# Side-chain swaps at an antibody interface with ubiquitin

A tryptophan, set in a loop just beyond an arginine and a glutamate, is the landmark of this binding site. The target is designated ubiquitin, although its sequence is not the canonical one, and the binder is an antibody Fv.

Target sequence: MYIDITIDLKNYDGSVFDLRLSNYLHIKQVIHIAWQAKQISLPKREGGWVRVVNKKAVFSGEYKLSDCGVTTGDRLEIL

Starting design: VH: EVTLKESGPALVKPTQTLTLTCTFSGFSLSTKVAGVGWIRQPPGKALEWLANILWDDKKSYNPSLKNRLTISKDTSKNQVVLTMTNMDPVDTATYYCARVQNIAFDVWGQGTMVTVSS VL: DIQMTQSPSSLSASVGDRVTITCLASEDIPYTLAWYQQKPGKAPKLLIYAADDLQSGVPSRFSGSGSGTDYTLTISSLQPEDFATYYCQQARSRSWTFGGGTKVEIK

Backbone model:
């Protein structure tokens, strides 16, 4: 199932942008896509932790978006 | 409502194995991103993390105690079990179980006091 | 292993005071820090997770801040019920660690 989410890189280059992607992707894969799409030069932090800002929840990069309950309209802050 | 409760012996002799059971309700380890951890606190001293087990059976242990600890779960009974071998009087403490959520311990049991003496 | 150095170990303050407690991590733990309150004879209670997210039911006078290795818990106006010991805890690594605690006493 494809969802539309906002990626928030305030802890990196400060950019904020939307992605449309499959909700069976792991959070690590979402971070990788974001780095490639925006050509981020800063190194990724270990673990792939994200905060789902609007839901006040924190997840490891090892989990699928669907297992974390991530849906269209969610904002993911990369930690 | 999420609750957790520790059960096990109040008194253990040196060298014996301690087995503690955490029985919980209001959440499940089979269908949600959650876990259960164990923490102890010697009288008048700081909190010390012991072990976590997650819904996907991923386990982690305090490295200074790793050879003495085993954590397991029975998701059908809503139970997590901690086993600690070769008990010593310095292991006298209150033992807590707690739910792991948002990479923190968000709900705690009341604790159970375990005394290790001859 | 990530060591957490919590300071001060104890403090005394008056009702209405602004209180700050700090934790220093031995290595970078970006935002993967929680704060707990423990009253004598009771189990700890989660106050703050992810460095600055307030747990449901916790009064808004509690706030968390910081990044990297340096984190702070602030009580904006100390109340009589805030007499307790406070602990930080990192969860960046698989080996979770607590700070040594800060005992807050009301003058």
């Amino acid at each position: 199932m494809y969802i539309d989410i906002t990626i928030d890189l305030k802890n990196y280059d400060g950019s904020v942008f939307d992605l449309r992607l499959s909700n069976y992707l792991h959070i690590k894969q979402v971070i990788h896509i974001a780095w490639q799409a925006k050509q981020i030069s800063l190194p990724k932090r270990e673990g792939g932790w994200v905060r789902v800002v609007n839901k006040k929840a924190v997840f490891s990069g090892e989990y699928k978006l669907s297992d974390c309950g991530v849906t269209t309209g969610d904002r993911l802050e990369i930690l | 409502e999420v609750t957790l409760k520790e059960s096990g012996p109040a008194l253990v002799k040196p060298t014996q194995t301690l087995t503690l059971t955490c029985t919980f309700s209001g959440f499940s380890l089979s269908t949600k991103v959650a876990g259960v951890g164990w923490i102890r606190q010697p009288p008048g001293k700081a909190l010390e993390w012991l072990a976590n087990i997650l819904w996907d059976d991923k386990k982690s242990y305090n490295p200074s105690l790793k050879n003495r600890l085993t954590i397991s779960k029975d998701t059908s009974k809503n139970q997590v079990v901690l086993t600690m071998t070769n008990m010593d009087p310095v292991d006298t403490a209150t033992y807590y179980c707690a739910r792991v959520q948002n990479i923190a311990f968000d709900v705690w049991g009341q604790g159970t006091m375990v005394t290790v003496s001859s | 292993d990530i060591q957490m150095t919590q300071s001060p170990s104890s403090l005394s303050a008056s009702v209405g005071d602004r209180v700050t407690i700090t934790c220093l991590a031995s290595e970078d733990i970006p935002y993967t820090l929680a704060w707990y309150q423990q009253k004598p004879g009771k189990a700890p209670k989660l106050l703050i997770y992810a460095a600055d997210d307030l747990q449901s039911g916790v009064p808004s006078r509690f706030s968390g801040s910081g990044s990297g290795t340096d984190y702070t818990l602030t009580i904006s106006s100390l109340q009589p019920e805030d007499f307790a010991t406070y602990y930080c805890q990192q969860a960046r690594s698989r080996s979770w660690t607590f700070g040594g605690g800060t005992k807050v006493e009301i003058k």

Every structure and outcome here comes from computation, not measurement. Binder residues carry H: or L: for the heavy or light chain, target residues have no prefix, and numbering is sequential along each chain. Each variant is made from and compared with the reference, the best design so far.

## Light-chain loops and the heavy-chain face

Variant 1 swaps L:proline 30 to aspartate and L:arginine 92 to tyrosine. The proline rests against Arg45, while the arginine contacts Trp49 and hydrogen-bonds to the Glu46 backbone. The pair is predicted to be strongly deleterious. No reliable binding geometry emerges, and neither swap can be blamed alone.

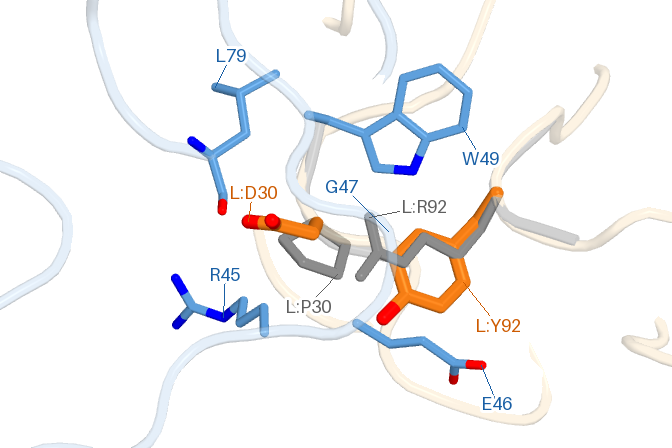
L:Asp30 and L:Tyr92 are overlaid on the reference pose near Arg45, Glu46 and Trp49, with old side chains gray, new ones orange and target residues blue. The close-ups each come from a single predicted structure, whose polar contacts are dashed; the description keeps to bonds found in a majority of the models.

Variant 2 changes L:leucine 54, which has no persistent target contact, to isoleucine. The swap is predicted to be neutral. Isoleucine only grazes Lys56, suggesting a peripheral position.

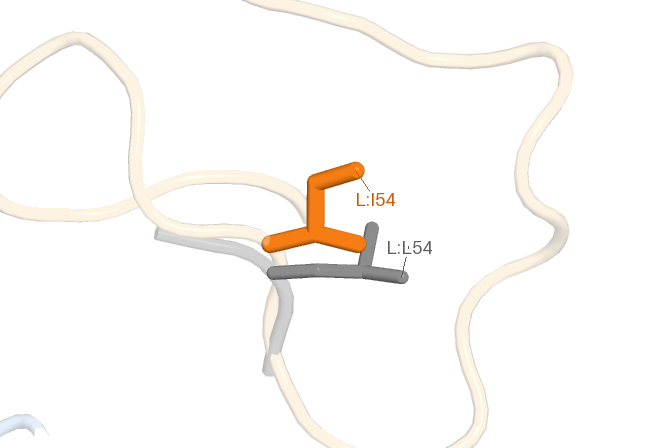
L:Leucine 54 to isoleucine, with no target residue close enough to draw.

Variant 3 swaps H:lysine 58, the salt-bridge partner of Glu62, to tyrosine. It is a far poorer predicted binder. The complex cannot be modelled with confidence, plausibly because a neutral ring cannot replace the charge pair.

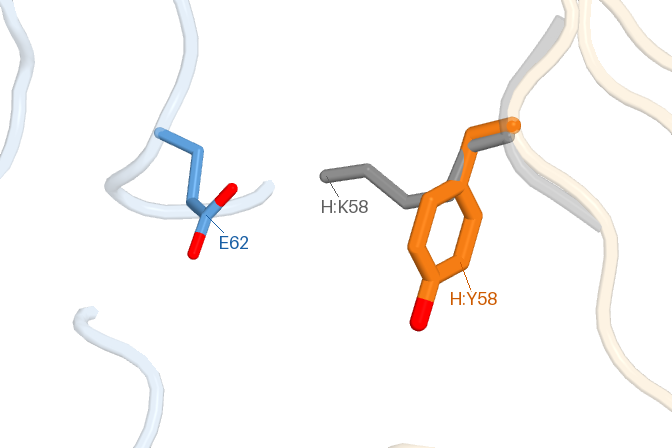
H:Lysine 58 to tyrosine, overlaid on the reference pose beside Glu62.

In variant 4, H:asparagine 102, which contacts Ala57 and hydrogen-bonds to the Val58 backbone, changes to methionine. A much weaker binder is expected. Its placement is uncertain, perhaps because methionine lacks the amide that engages the target strand.

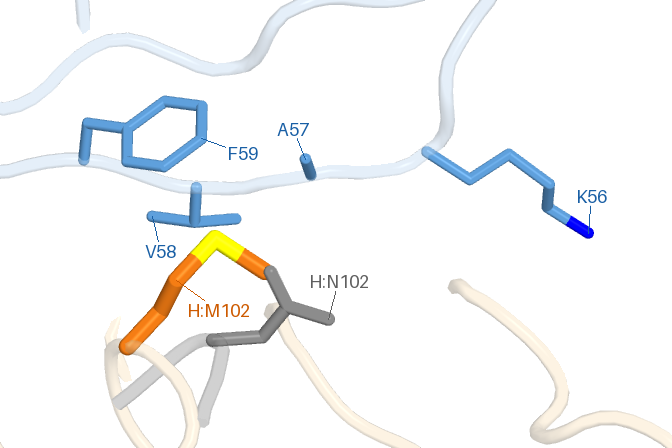
H:Asparagine 102 to methionine, overlaid on the reference pose near Ala57 and Val58.

Variant 5 takes H:valine 33, nestled against Phe59 and Tyr63, to leucine. This is predicted to be deleterious. No dependable pose results; the longer side chain may fit poorly against these rings.

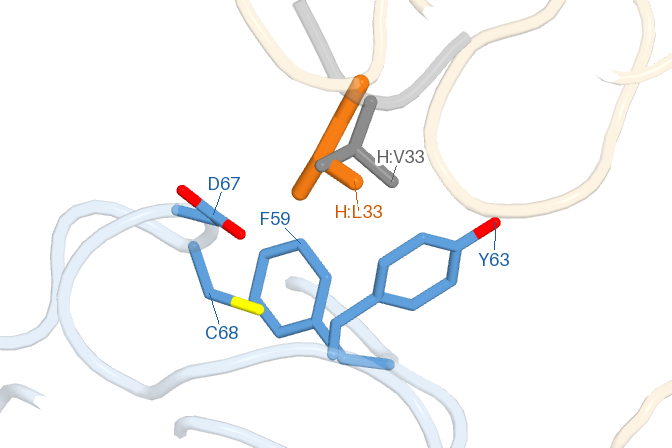
H:Valine 33 to leucine, with Phe59, Tyr63, Asp67 and Cys68.

## The light chain around Lys56, Trp49 and Arg51

Variant 6 swaps L:tyrosine 49, a framework residue that lies against Lys56 and hydrogen-bonds to its backbone, to phenylalanine. Predicted binding is about unchanged, and the reference keeps tyrosine. The new ring still meets Lys56, so the hydroxyl appears dispensable.

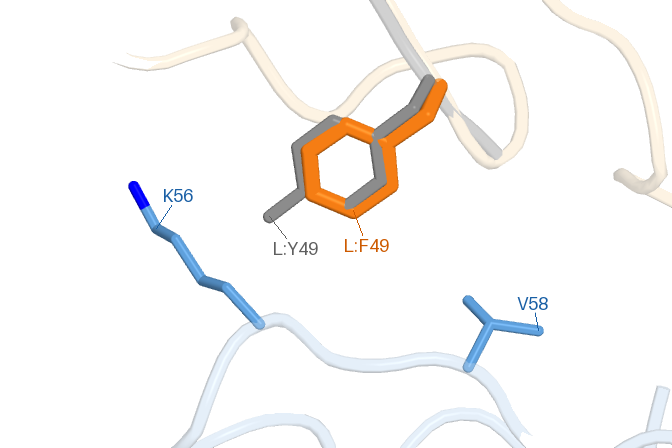
L:Tyrosine 49 to phenylalanine, with Lys56 and Val58.

Variant 7 changes L:proline 30, which rests against Arg45, to glutamate. It is a far better predicted binder and becomes the reference. Glutamate keeps the Arg45 contact and hydrogen-bonds to Trp49 and the backbones of Glu46 and Gly47, while H:Val33 gains contact with Asp67 and Cys68. These gains apparently outweigh the like charge of nearby Glu46 and the lost links from L:Asp28 to Arg45 and L:Tyr31 to Asn11.

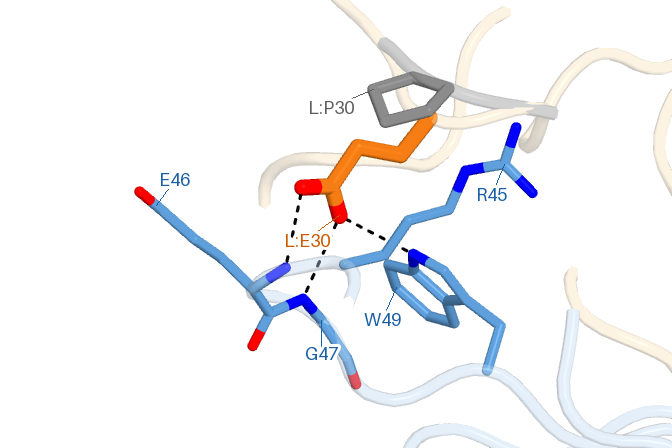
L:Proline 30 to glutamate near Arg45, Glu46, Gly47 and Trp49, with the old binder overlaid on the new pose.

Variant 8 swaps L:aspartate 52, salt-bridged to Arg51, to tyrosine. It is expected to be a weaker binder. Tyrosine lies against Arg51 and hydrogen-bonds to it and Glu77, so the contacts offer no clear explanation; the rigid ring may be awkward to accommodate.

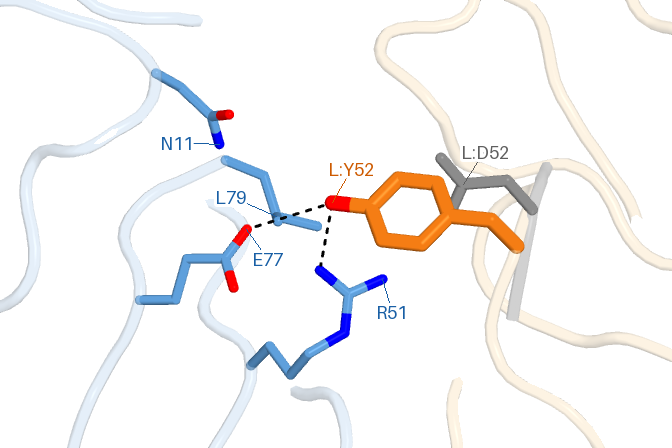
L:Aspartate 52 to tyrosine, with Arg51 and Glu77.

## The Tyr63 and Arg45 flanks

Variant 9 combines H:tryptophan 55 to tyrosine with L:tyrosine 31 to phenylalanine. The tryptophan contacts Tyr63 and Asp67, whereas L:Tyr31 only brushes Arg45. The pair is predicted to be beneficial, and both swaps enter the reference. H:Tyr55 keeps those contacts and adds a hydrogen bond to Asp67, L:Phe31 settles against Arg45, and H:Leu54 reaches Tyr63. Either swap could be responsible.

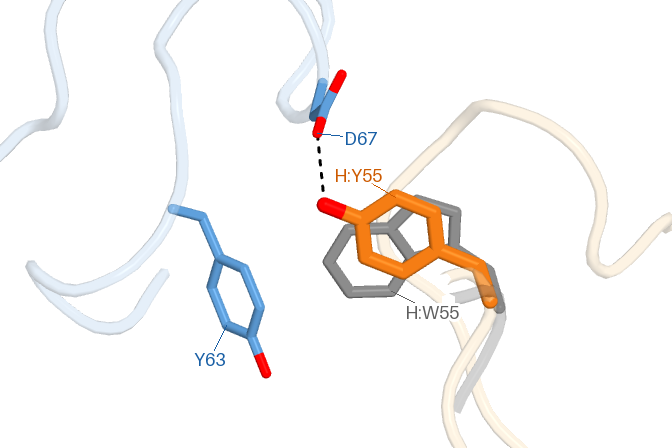
H:Tryptophan 55 to tyrosine, with Tyr63 and Asp67.

Variant 10 combines H:lysine 32 to proline with H:tyrosine 55 to tryptophan. Both outgoing residues touch Asp67; the tyrosine also hydrogen-bonds to it and contacts Tyr63. The result is a poorer predicted binder. Packing persists at both positions, but Asp67 loses its hydrogen bonds to H:55 and the H:Val33 backbone, a plausible cost that cannot be assigned to one swap.

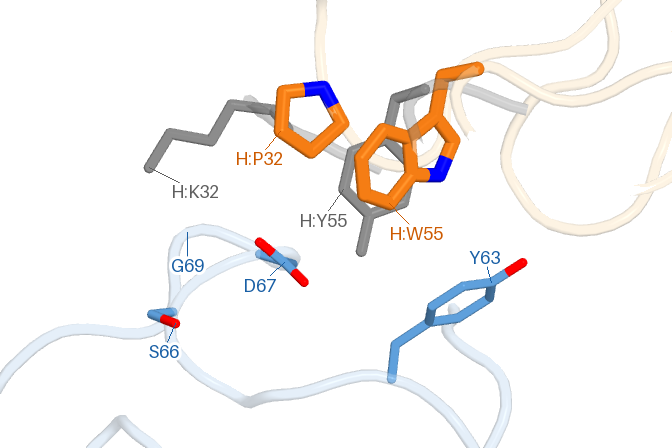
H:Lysine 32 to proline and H:tyrosine 55 to tryptophan, with Tyr63, Ser66 and Asp67.

## The Trp49 loop and neighbouring strands

Variant 11 changes L:tyrosine 49, now contacting Val58 as well as the Lys56 backbone, to valine. The swap is predicted to be strongly deleterious. No trustworthy pose is found, and valine is probably too short to stand in for the ring.

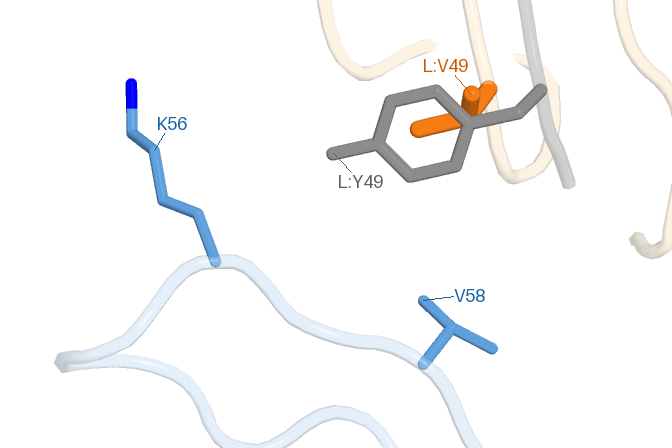
L:Tyrosine 49 to valine, with Lys56 and Val58.

Variant 12 swaps L:threonine 32, which sits against the target's Trp49, to tyrosine. It is expected to be a much weaker binder. The binding geometry becomes uncertain, suggesting too little room for a large ring.

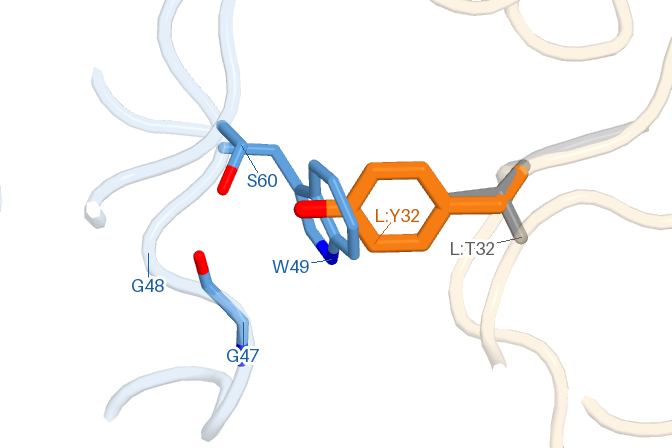
L:Threonine 32 to tyrosine, overlaid on the reference pose near Gly47, Gly48, Trp49 and Ser60.

In variant 13, L:alanine 91, which just skims Trp49, changes to isoleucine. This is predicted to be deleterious. Isoleucine makes no lasting target contact and H:Leu54 leaves Tyr63, so the added bulk may disturb the binder's loops.

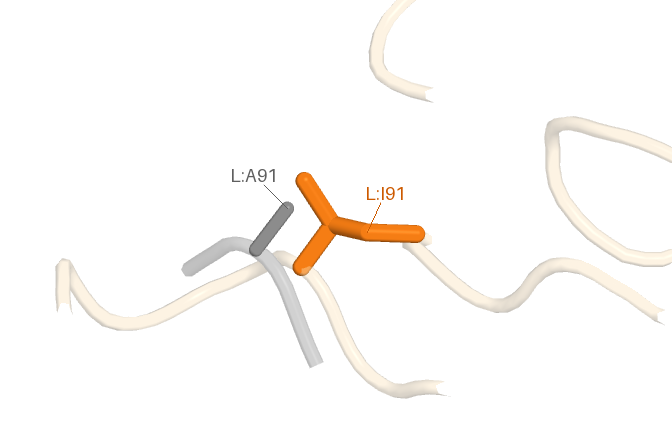
L:Alanine 91 to isoleucine, with no target residue near enough to show.

Variant 14 pairs H:aspartate 56 to isoleucine with L:threonine 32 to valine. The aspartate grazes Tyr63, and the threonine contacts Trp49. It is a poorer predicted binder. Both contacts survive, but L:Glu30 loses its bonds to the Glu46 and Gly47 backbones. The threonine hydroxyl may support that network, although neither swap is tested alone.

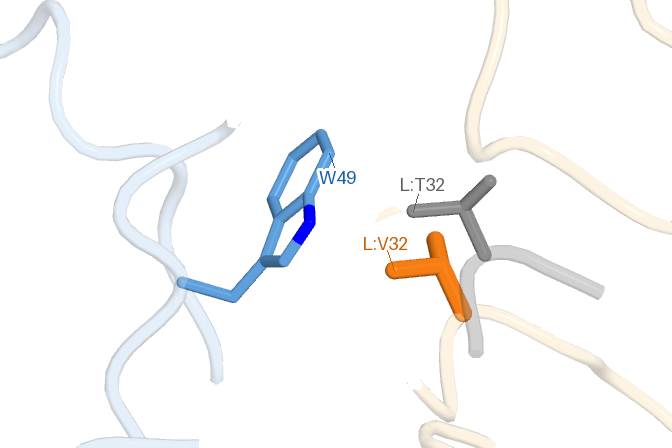
L:Threonine 32 to valine, with Trp49.

Variant 15 changes L:glutamate 30, which touches Arg45 and hydrogen-bonds to Glu46, Gly47 and Trp49, to proline. A weaker binder is expected. Proline keeps only the Arg45 contact, and L:Phe31 shifts to Asn11 and Leu79, supporting the inference that glutamate's hydrogen bonds matter.

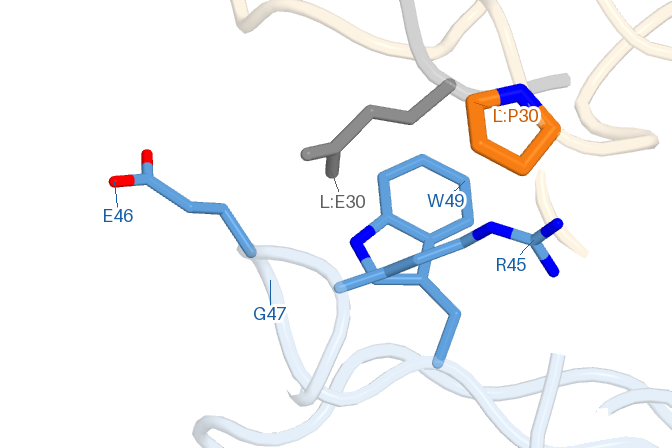
L:Glutamate 30 to proline, with Arg45, Glu46, Gly47 and Trp49.

Variant 16 takes L:tyrosine 49, the partner of Val58 and the Lys56 backbone, to threonine. It is a far poorer predicted binder. As with valine, the pose is unresolved. Since phenylalanine is tolerated, the missing ring is the likely cause.

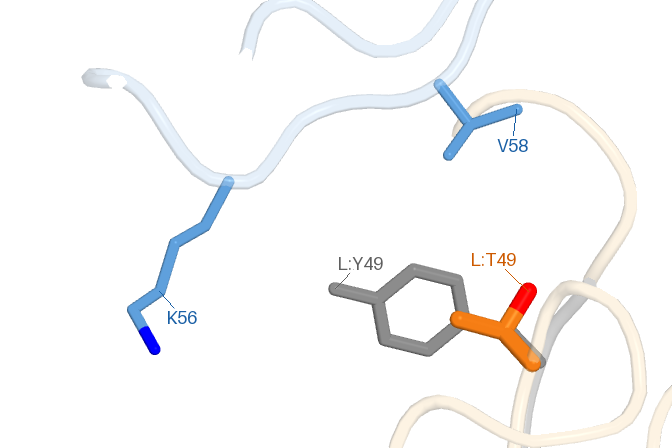
L:Tyrosine 49 to threonine, with Lys56 and Val58.

Variant 17 swaps L:aspartate 52, salt-bridged to Arg51, to methionine. The swap is predicted to be beneficial and joins the reference. Methionine hardly reaches Arg51, so the contacts do not explain the gain. With L:Asp53 still pairing with Arg51, a second acid may be unnecessary, and a flexible chain may fit more easily than tyrosine.

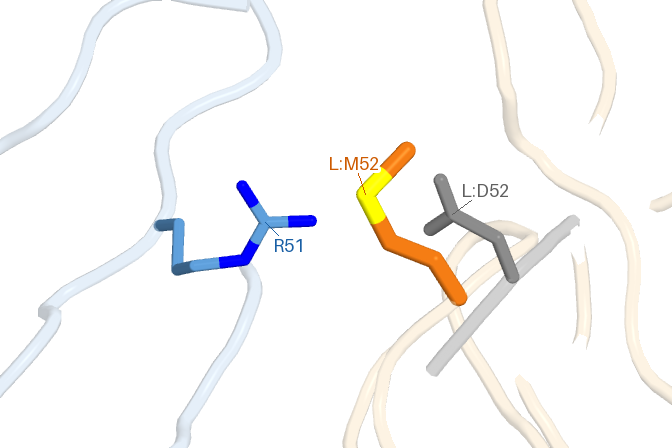
L:Aspartate 52 to methionine, with Arg51.

Variant 18 combines H:tyrosine 55 to tryptophan with L:glutamate 30 to proline. The tyrosine engages Tyr63 and Asp67, and the glutamate the loop from Arg45 to Trp49. A much weaker binder is expected. Tryptophan contacts only Tyr63, proline meets Arg45 and Leu79, and H:Lys32 and H:Val33 lose their bonds to the Ser66 and Asp67 backbones. Losing hydrogen bonds on both flanks probably explains the large drop.

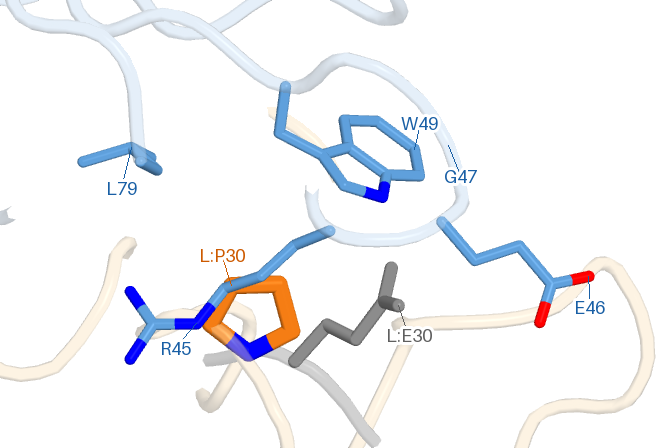
L:Glutamate 30 to proline, with Arg45, Glu46, Gly47, Trp49 and Leu79.

## The whole interface

Variant 17 is the best design overall, carrying H:Tyr55, L:Glu30, L:Phe31 and L:Met52. It is a far better predicted binder than the start, with a confidently modelled interface.

Final design: VH: EVTLKESGPALVKPTQTLTLTCTFSGFSLSTKVAGVGWIRQPPGKALEWLANILYDDKKSYNPSLKNRLTISKDTSKNQVVLTMTNMDPVDTATYYCARVQNIAFDVWGQGTMVTVSS VL: DIQMTQSPSSLSASVGDRVTITCLASEDIEFTLAWYQQKPGKAPKLLIYAAMDLQSGVPSRFSGSGSGTDYTLTISSLQPEDFATYYCQQARSRSWTFGGGTKVEIK

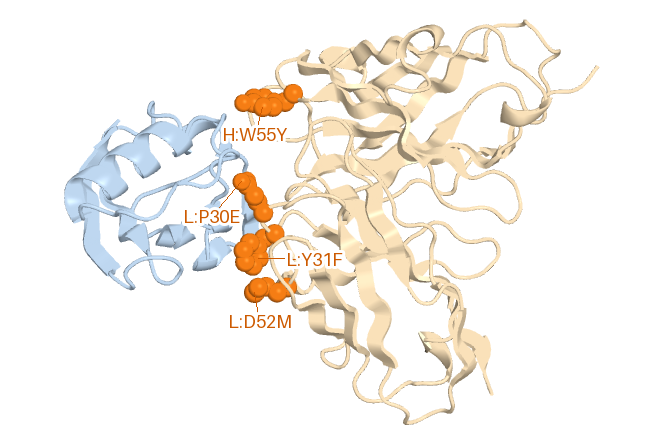
The final complex, with the target pale blue, the binder pale orange and side chains that differ from the start as orange spheres.

The predictions favor glutamate at L:30 to hydrogen-bond with the Trp49 loop, small residues such as L:Thr32 and L:Ala91 nearby, and an aromatic ring at L:49 against Lys56 and Val58. At L:52, methionine is preferred to aspartate or tyrosine. On the heavy chain, they favor lysine at H:58 opposite Glu62, asparagine at H:102 for the Val58 backbone, and compact valine at H:33 against Phe59 and Tyr63. H:Tyr55 and L:Phe31 are supported as a pair. The swaps to avoid, by these predictions, are those that crowd Trp49, replace the L:49 ring with a short side chain, or remove the polar groups at L:30, H:58 and H:102.